Substitutions in a minibinder against a bacterial N-acetyltransferase domain-containing protein

The site on this bacterial N-acetyltransferase domain-containing protein poses a mixed chemical problem. Its helices expose alanines and larger nonpolar side chains, with charged residues and a strand edge nearby. A binder has to cover the greasy surface while accommodating the polar groups around it.

Target sequence: MIEFRDARRADIDAMVDVQNAIHRAGLRSSQSDAAFVEERYFDPEHSIACTVADRDGVVVGFQSLKRAWPGNPYGVDEGWGIIGTHIDPEVGRSGIGRSLFARTLAAAEAAGLRHIDATIGADNAPALAYYAAMGFAPYRDGVEAIPHRLDL

Starting minibinder: MARKLSEEEIEELQKEHRRLVRILVFGELTPEEDEEYFEKYEAVARELYAQGVIFVPGNYREVFNDVASGYN

The two are predicted to dock like this:
Amino acid sequence: MIEFRDARRADIDAMVDVQNAIHRAGLRSSQSDAAFVEERYFDPEHSIACTVADRDGVVVGFQSLKRAWPGNPYGVDEGWGIIGTHIDPEVGRSGIGRSLFARTLAAAEAAGLRHIDATIGADNAPALAYYAAMGFAPYRDGVEAIPHRLDL
Amino acid sequence: MARKLSEEEIEELQKEHRRLVRILVFGELTPEEDEEYFEKYEAVARELYAQGVIFVPGNYREVFNDVASGYN
């Protein structure tokens, strides 16, 4: 059984493991660590939501949503949402992407967001397909990563 | 080859696409309702693909439910 719930700081090591599994599969350019995860996903000033997929006590994926701030490292316009999706490739085809997005989209609407950025690696076919299927579309040029947005 | 749609027609399909995603994601649907809405969703997504607006190869239900990687 898979439970979808808010991420907790106790999940940090498991979230690192998910990102590094994605890295080992060639779908993420850098390794992750606990400091990175804490800085990126447990920032109370900018985080709107971060949902984990918990399969029988094991975190197998997560999806984050932030409100963009001036000078953010993503290059996203102030006030937009910034979404990130991280799922262990070995649990792909498990149907969790739809359930993560349900919680993230609800949080985005409750926060009054007008746009959500998903900047996707140009060679990341699974992510390109996922975000396109959810209604995201390219909105500006990119070389190694292509910014996409969802309008709310 | 499908008919080329105007920019306005494409914008209307994109709005319908987002509407159907919301129904499928948030709806408390019976199995019959889920299948009905998913058929509508797939028809819209296939037309957007044919117009070069989106690229979703293969089985749309599998893609809609599956995720392989995260935000770069």

All structures and binding effects here are computed predictions, not measurements. Each variant is compared with the reference, the best design so far. Substitutions are always in the 72-residue binder, and residues numbered above 72 belong to the target.

The first variant changes valine 25 to isoleucine and phenylalanine 55 to histidine. Val25, in helix 1, rests on target Phe101 and Ala102, while Phe55, in a loop, grazes Ala132. The pair is expected to help and becomes the reference. Ile25 sits on Ala102 and His55 brushes Pro138. Binder Val56 trades Ala132 for Leu128 and Val63 gains Ala133, although Phe26 leaves Ala102 and Asp34 loses its salt bridge to Arg98. Neither substitution can be credited alone.

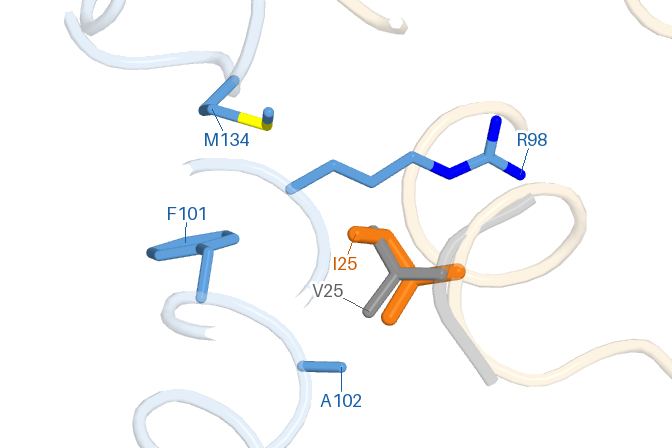
Valine 25 to isoleucine, old side chain gray and new orange, with target Arg98, Phe101, Ala102 and Met134 in blue. In every panel, a dashed line is a polar contact in that particular model; the text goes by what most predictions agree on, which may be fewer bonds.

Valine 63 to leucine alters a helix 3 residue lying against target Ala129 and Ala133. The predicted effect is negative. Leu63 keeps only Ala129, suggesting that valine's compact branching fits this alanine patch better.

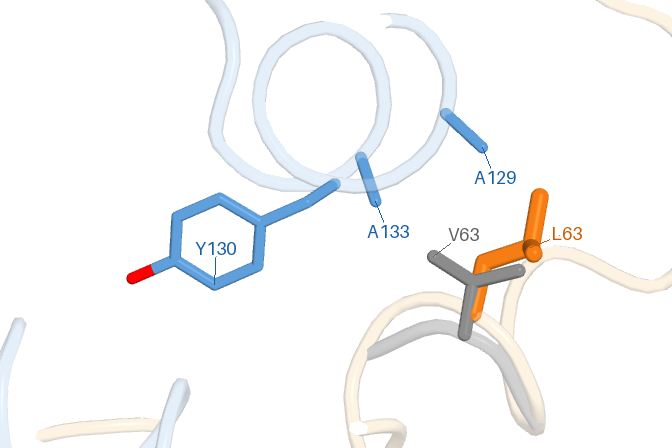
Valine 63 to leucine, with target Ala129, Tyr130 and Ala133.

Valine 21 to methionine lengthens a helix 1 side chain that meets target Met134. This is expected to hurt badly. The binder can no longer be placed reliably, perhaps because the longer chain lacks room.

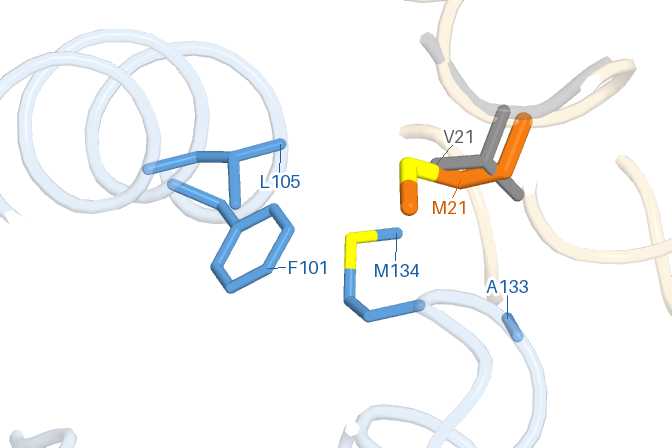
Valine 21 to methionine, near target Phe101, Leu105 and Met134.

Glutamine 14 to valine comes with valine 56 to isoleucine. Gln14 skims target Ala137, and Val56 lies on Leu128 and Ala129. Together they are expected to hurt. Val14 has no lasting contact, Ile56 shifts to Ala132 and Ala133, and binder Pro57 gains Ala129 while Val63 loses Ala133. The larger loop residue may displace its neighbor, though its effect is not isolated.

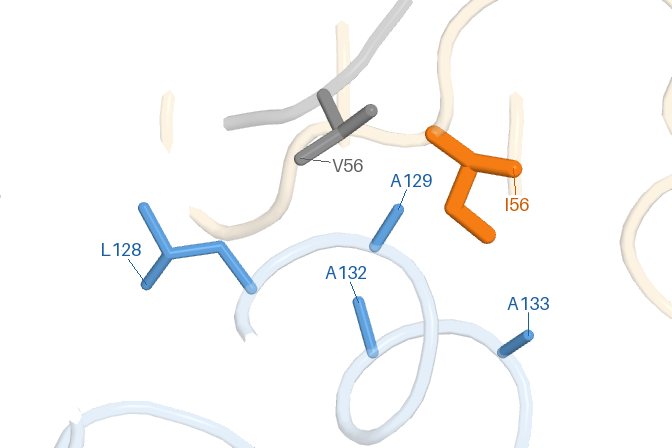
Valine 56 to isoleucine, with target Leu128, Ala129, Ala132 and Ala133.

Glutamate 62 to asparagine replaces a helix 3 residue salt-bridged to target Arg93. The predicted effect is strongly negative, and no dependable complex emerges. A shorter, neutral amide probably cannot stand in for the charge pair.

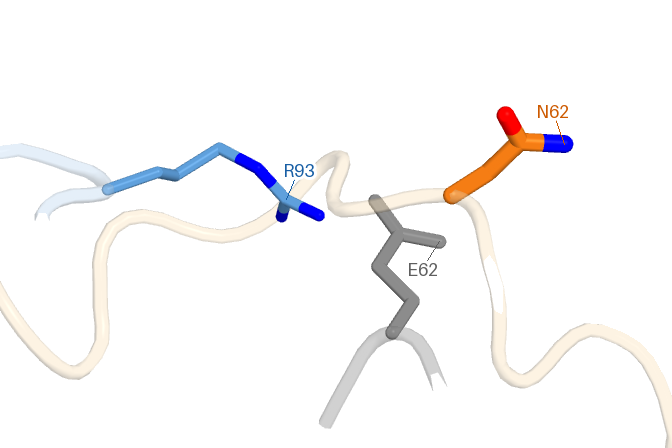
Glutamate 62 to asparagine, overlaid on the reference pose beside target Arg93.

Leucine 24 to lysine is paired with aspartate 34 to histidine. The Leu24 backbone hydrogen-bonds to target Arg98, which Asp34 only just reaches. This variant is expected to hurt greatly, and its placement is uncertain. Adding a positive charge and removing a negative one near an arginine is a plausible cause.

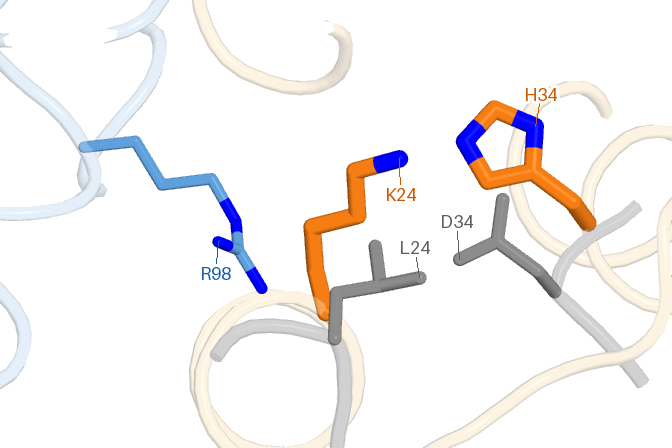
Leucine 24 to lysine and aspartate 34 to histidine, around target Arg98.

Another variant combines asparagine 65 to histidine with valine 67 to aspartate. Asn65 hydrogen-bonds to target Arg98, and Val67 nestles against Ile87 and Ile96. The predicted effect is sharply negative, with no settled binding mode. Either a disrupted hydrogen bond or a carboxylate among isoleucines could be responsible.

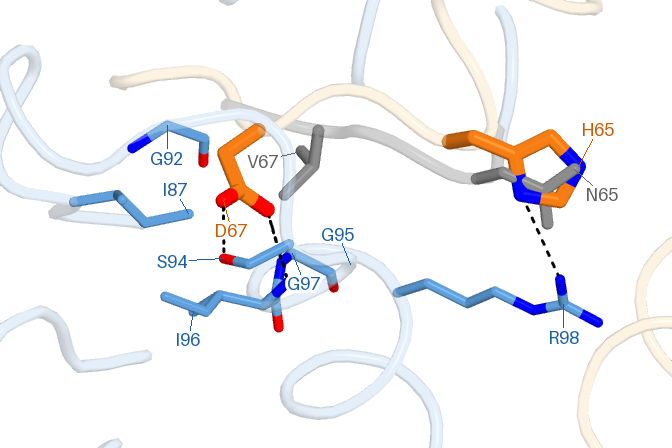
Asparagine 65 to histidine and valine 67 to aspartate, with target Ile87, Ile96 and Arg98.

Valine 21 to tyrosine puts an aromatic ring at the contact with target Met134. It is expected to hurt severely, leaving the complex ill defined. Methionine and tyrosine are both larger than valine, which points to a tight space.

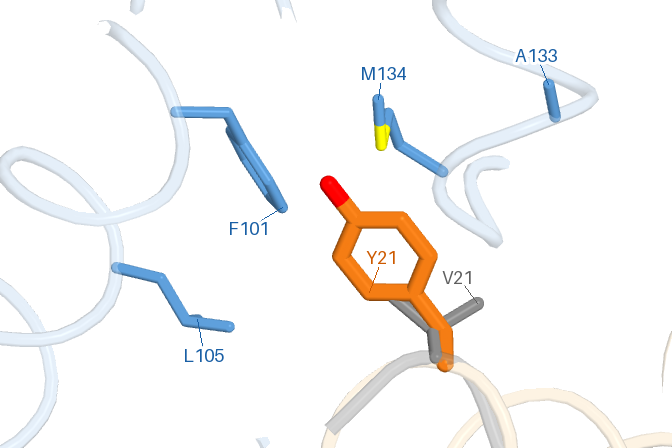
Valine 21 to tyrosine, overlaid on the reference pose near target Phe101, Leu105 and Met134.

Histidine 55 to asparagine changes the loop residue that brushes target Pro138. The predicted effect is neutral, so the reference stands. Asn55 touches Pro138 just as lightly, and binder Tyr41 gains packing against Ala133. Neither polar side chain seems to contribute much here.

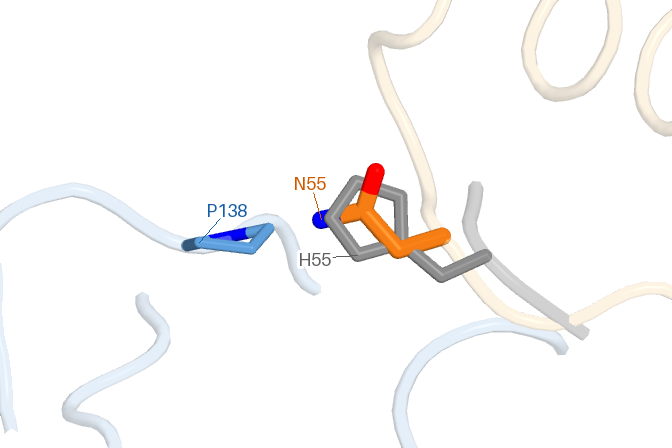
Histidine 55 to asparagine, beside target Pro138.

Glycine 70 to aspartate adds a side chain where the binder's tail skims target Asn124 and Ala127. This is expected to hurt. Asp70 lies against Gly84, Thr85 and Tyr131, hydrogen-bonding to the Thr85 backbone and to Tyr131, and binder Asn72 reaches Tyr74. However, binder Val56 loses Leu128 and Val63 loses Ala133, so the new polar contacts may come at the cost of more useful packing.

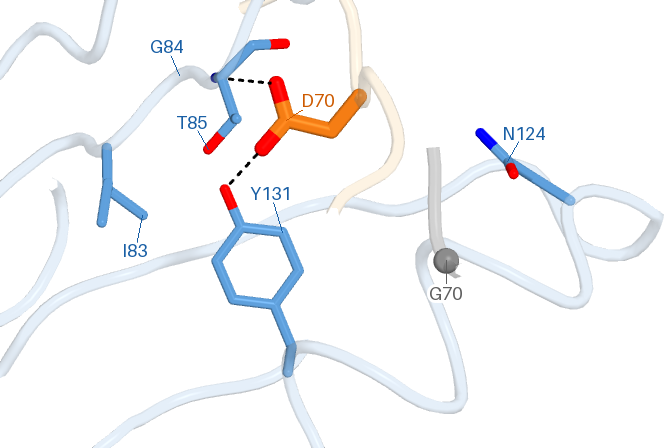
Glycine 70 to aspartate, with the old binder overlaid on the new pose near target Gly84, Thr85 and Tyr131.

Histidine 17 to tyrosine accompanies isoleucine 54 to glycine. Both old residues lightly touch target Ala132, and His17 also grazes Ala133 and Gly135. The predicted effect is heavily negative, with no trustworthy placement. Such faint contacts do not explain this; added bulk or a loosened loop might.

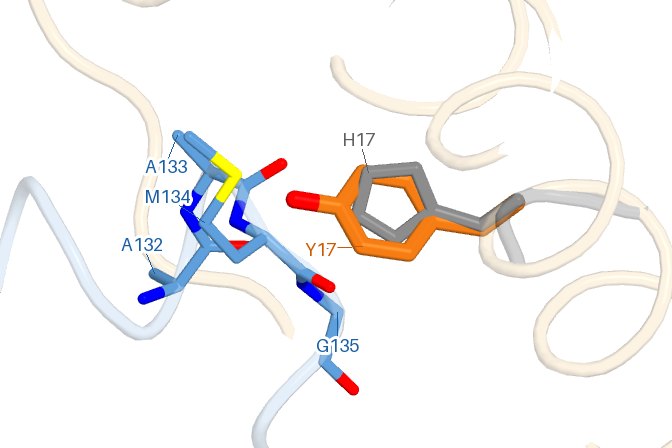
Histidine 17 to tyrosine, overlaid on the reference pose by target Ala132 through Gly135.

Phenylalanine 64 to leucine is made with valine 67 to serine. Phe64 presses on target Arg98 and Met134, and Val67 on Ile87 and Ile96. The combination is expected to hurt considerably, and the binder finds no clear position. Both substitutions remove nonpolar surface, so either could be the cause.

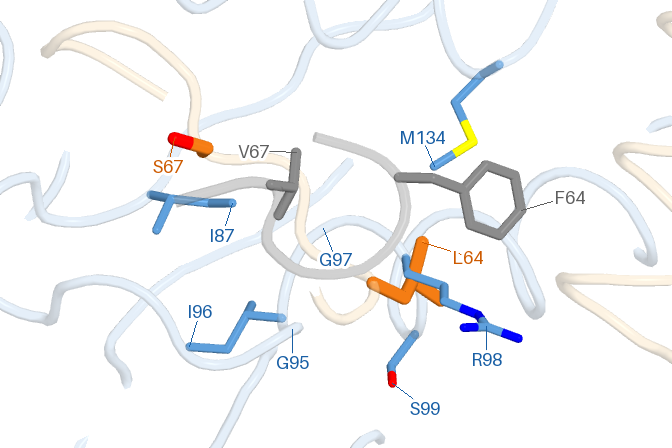
Phenylalanine 64 to leucine and valine 67 to serine, overlaid on the reference pose with target Ile87, Ile96, Arg98 and Met134.

Phenylalanine 38 to tyrosine adds a hydroxyl to a helix 2 ring at the fringe of target Arg98. The predicted effect is very negative, and the arrangement becomes unreliable. That marginal contact offers little explanation, though the hydroxyl could disturb the binder's own core.

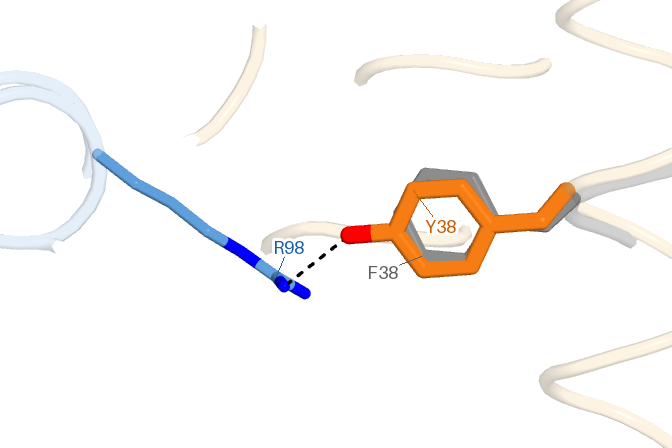
Phenylalanine 38 to tyrosine, near target Arg98.

Arginine 22 to glutamate reverses the charge of a helix 1 residue salt-bridged to target Glu109. It is expected to hurt a great deal. No convincing complex forms in the prediction, consistent with repulsion between two carboxylates.

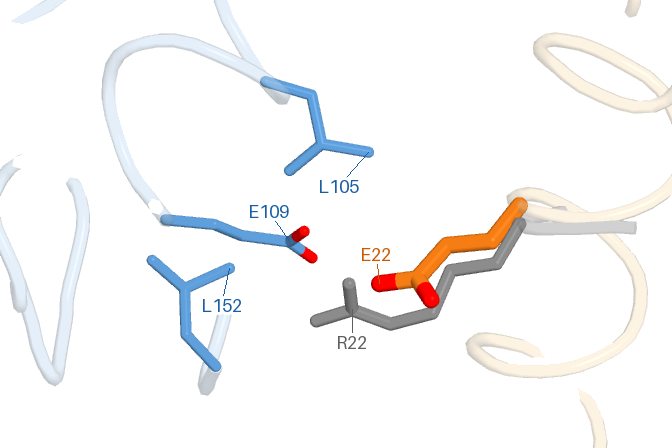
Arginine 22 to glutamate, overlaid on the reference pose with target Leu105, Glu109 and Leu152.

Aspartate 66 to tryptophan replaces a helix 3 residue that leans on target Arg93 and pairs with its charge. The predicted effect is strongly negative, with the binding geometry unresolved. The lost charge, the bulky ring or both may account for it.

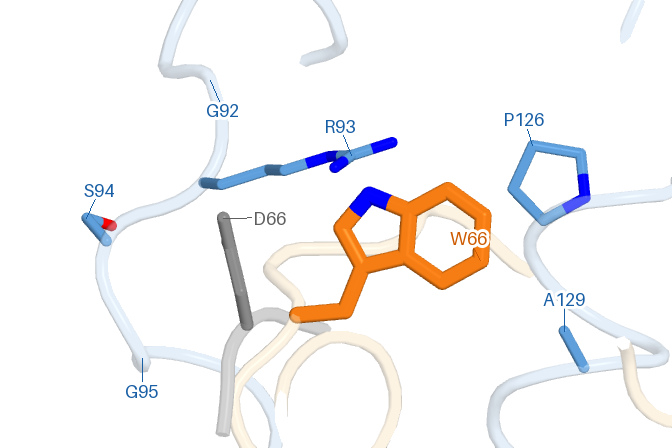
Aspartate 66 to tryptophan, with target Arg93, Pro126 and Ala129.

Histidine 17 to glutamate is combined with tyrosine 71 to phenylalanine. His17 skims target Ala132, Ala133 and Gly135, while Tyr71 grazes target Leu27 and Thr85. The pair is expected to hurt badly and yields no reliable pose. Both variants that replace His17 fare poorly, but each carries a second substitution, so the cause stays open.

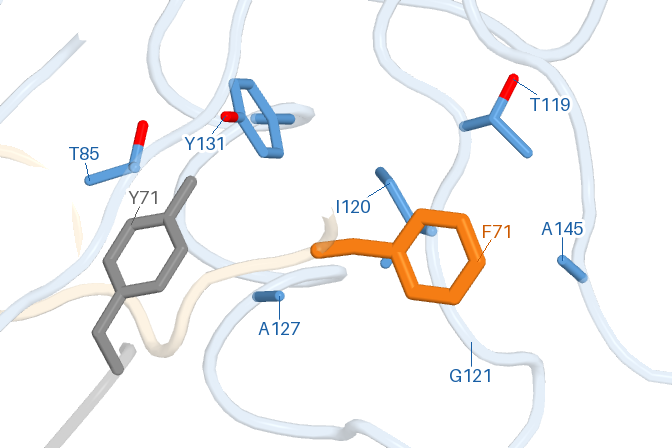
Tyrosine 71 to phenylalanine, overlaid on the reference pose near target Thr85, Ala127 and Tyr131.

Aspartate 34 to glutamate lengthens the helix 2 acid that only just reaches target Arg98. The predicted effect is strongly positive, and this becomes the reference. Glu34 forms a salt bridge with Arg98. The extra methylene probably supplies the reach to restore the pairing lost in the first variant.

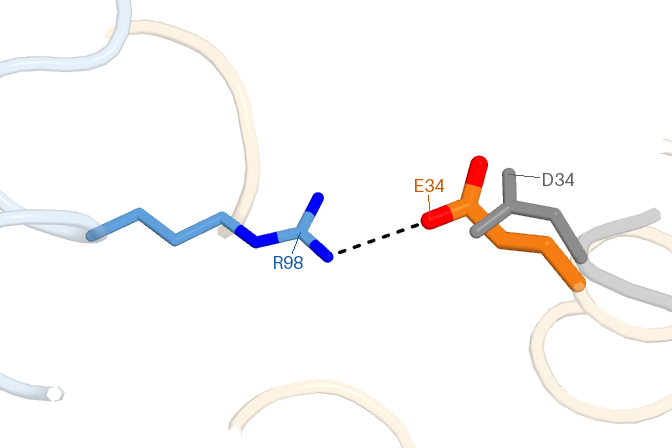
Aspartate 34 to glutamate, beside target Arg98.

Histidine 55 to leucine puts an aliphatic side chain at the light contact with target Pro138. It is expected to help and is carried forward. Leu55 settles against Pro138 and Ile146, while binder Tyr41 gains packing with Ala133, and Tyr60 with Ala129 and Ala133. Leucine seems to fit a nonpolar patch that histidine and asparagine hardly engage. Shape probably matters too, since the original phenylalanine does not pack there.

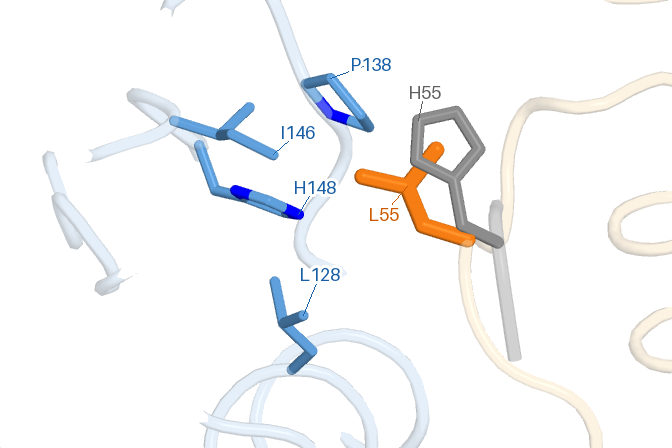
Histidine 55 to leucine, with target Leu128, Pro138, Ile146 and His148.

Arginine 18 to tryptophan changes a helix 1 residue that lies on target Leu150 and Asp151, forming a salt bridge with Asp151 and a hydrogen bond to its backbone. The predicted effect is negative. Trp18 meets Leu105, Leu150 and Leu152, but the polar links vanish. Binder Val67 also loses Tyr130, Ser69 loses Pro89, and Gly70 loses its backbone bond to Ile87. The added nonpolar contact apparently cannot repay these losses.

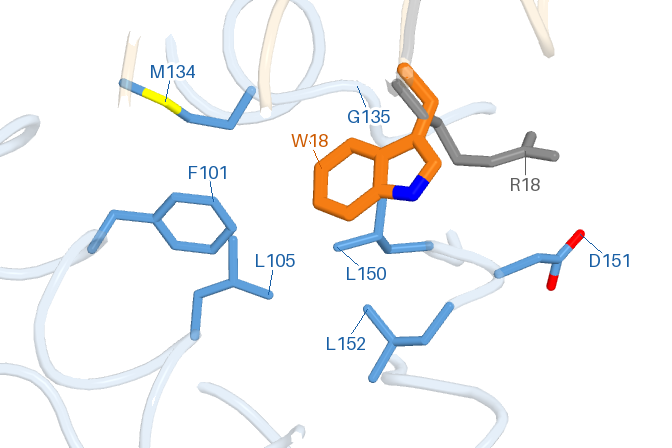
Arginine 18 to tryptophan, with target Leu105, Leu150, Asp151 and Leu152.

The best design carries valine 25 to isoleucine, aspartate 34 to glutamate and phenylalanine 55 to leucine. Together they are expected to help greatly relative to the start, and the interface is modelled with confidence.

Final sequence: MARKLSEEEIEELQKEHRRLVRILIFGELTPEEEEEYFEKYEAVARELYAQGVILVPGNYREVFNDVASGYN

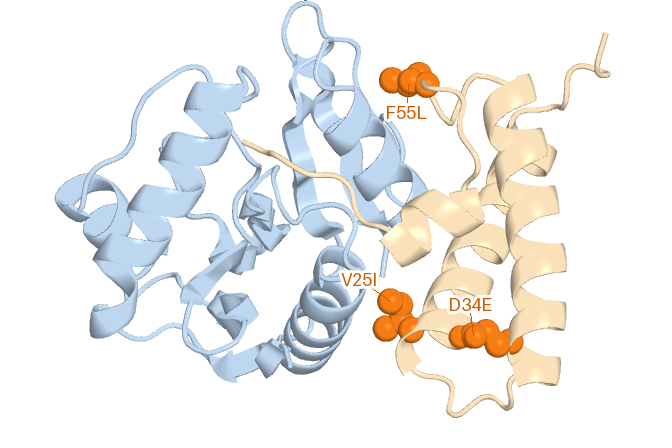
The final complex, target pale blue and binder pale orange, with side chains that differ from the start as orange spheres.

The predictions favor a closely fitted nonpolar center ringed by complementary charges. On the binder, that means a glutamate at 34 long enough to reach target Arg98, acids at 62 and 66 for Arg93, and arginines at 18 and 22 for Asp151 and Glu109. Binder Asn65 and the Leu24 backbone add hydrogen bonds to Arg98.

For packing, they favor compact valines at binder positions 21 and 63, facing Met134 and the Ala129 and Ala133 patch, and leucine at 55 against Pro138 and Ile146. Binder Ile25, Phe26, Val56, Phe64 and Val67 extend the nonpolar face, and Gly70 and Tyr71 pair their backbones with the target strand at Ile87 and Thr85, though these contributions are not individually established. The predictions disfavor extra bulk at 21 and 63, removing or reversing the paired charges, a hydroxyl on binder Phe38, and new contacts at 18 or 70 that come at the expense of existing ones.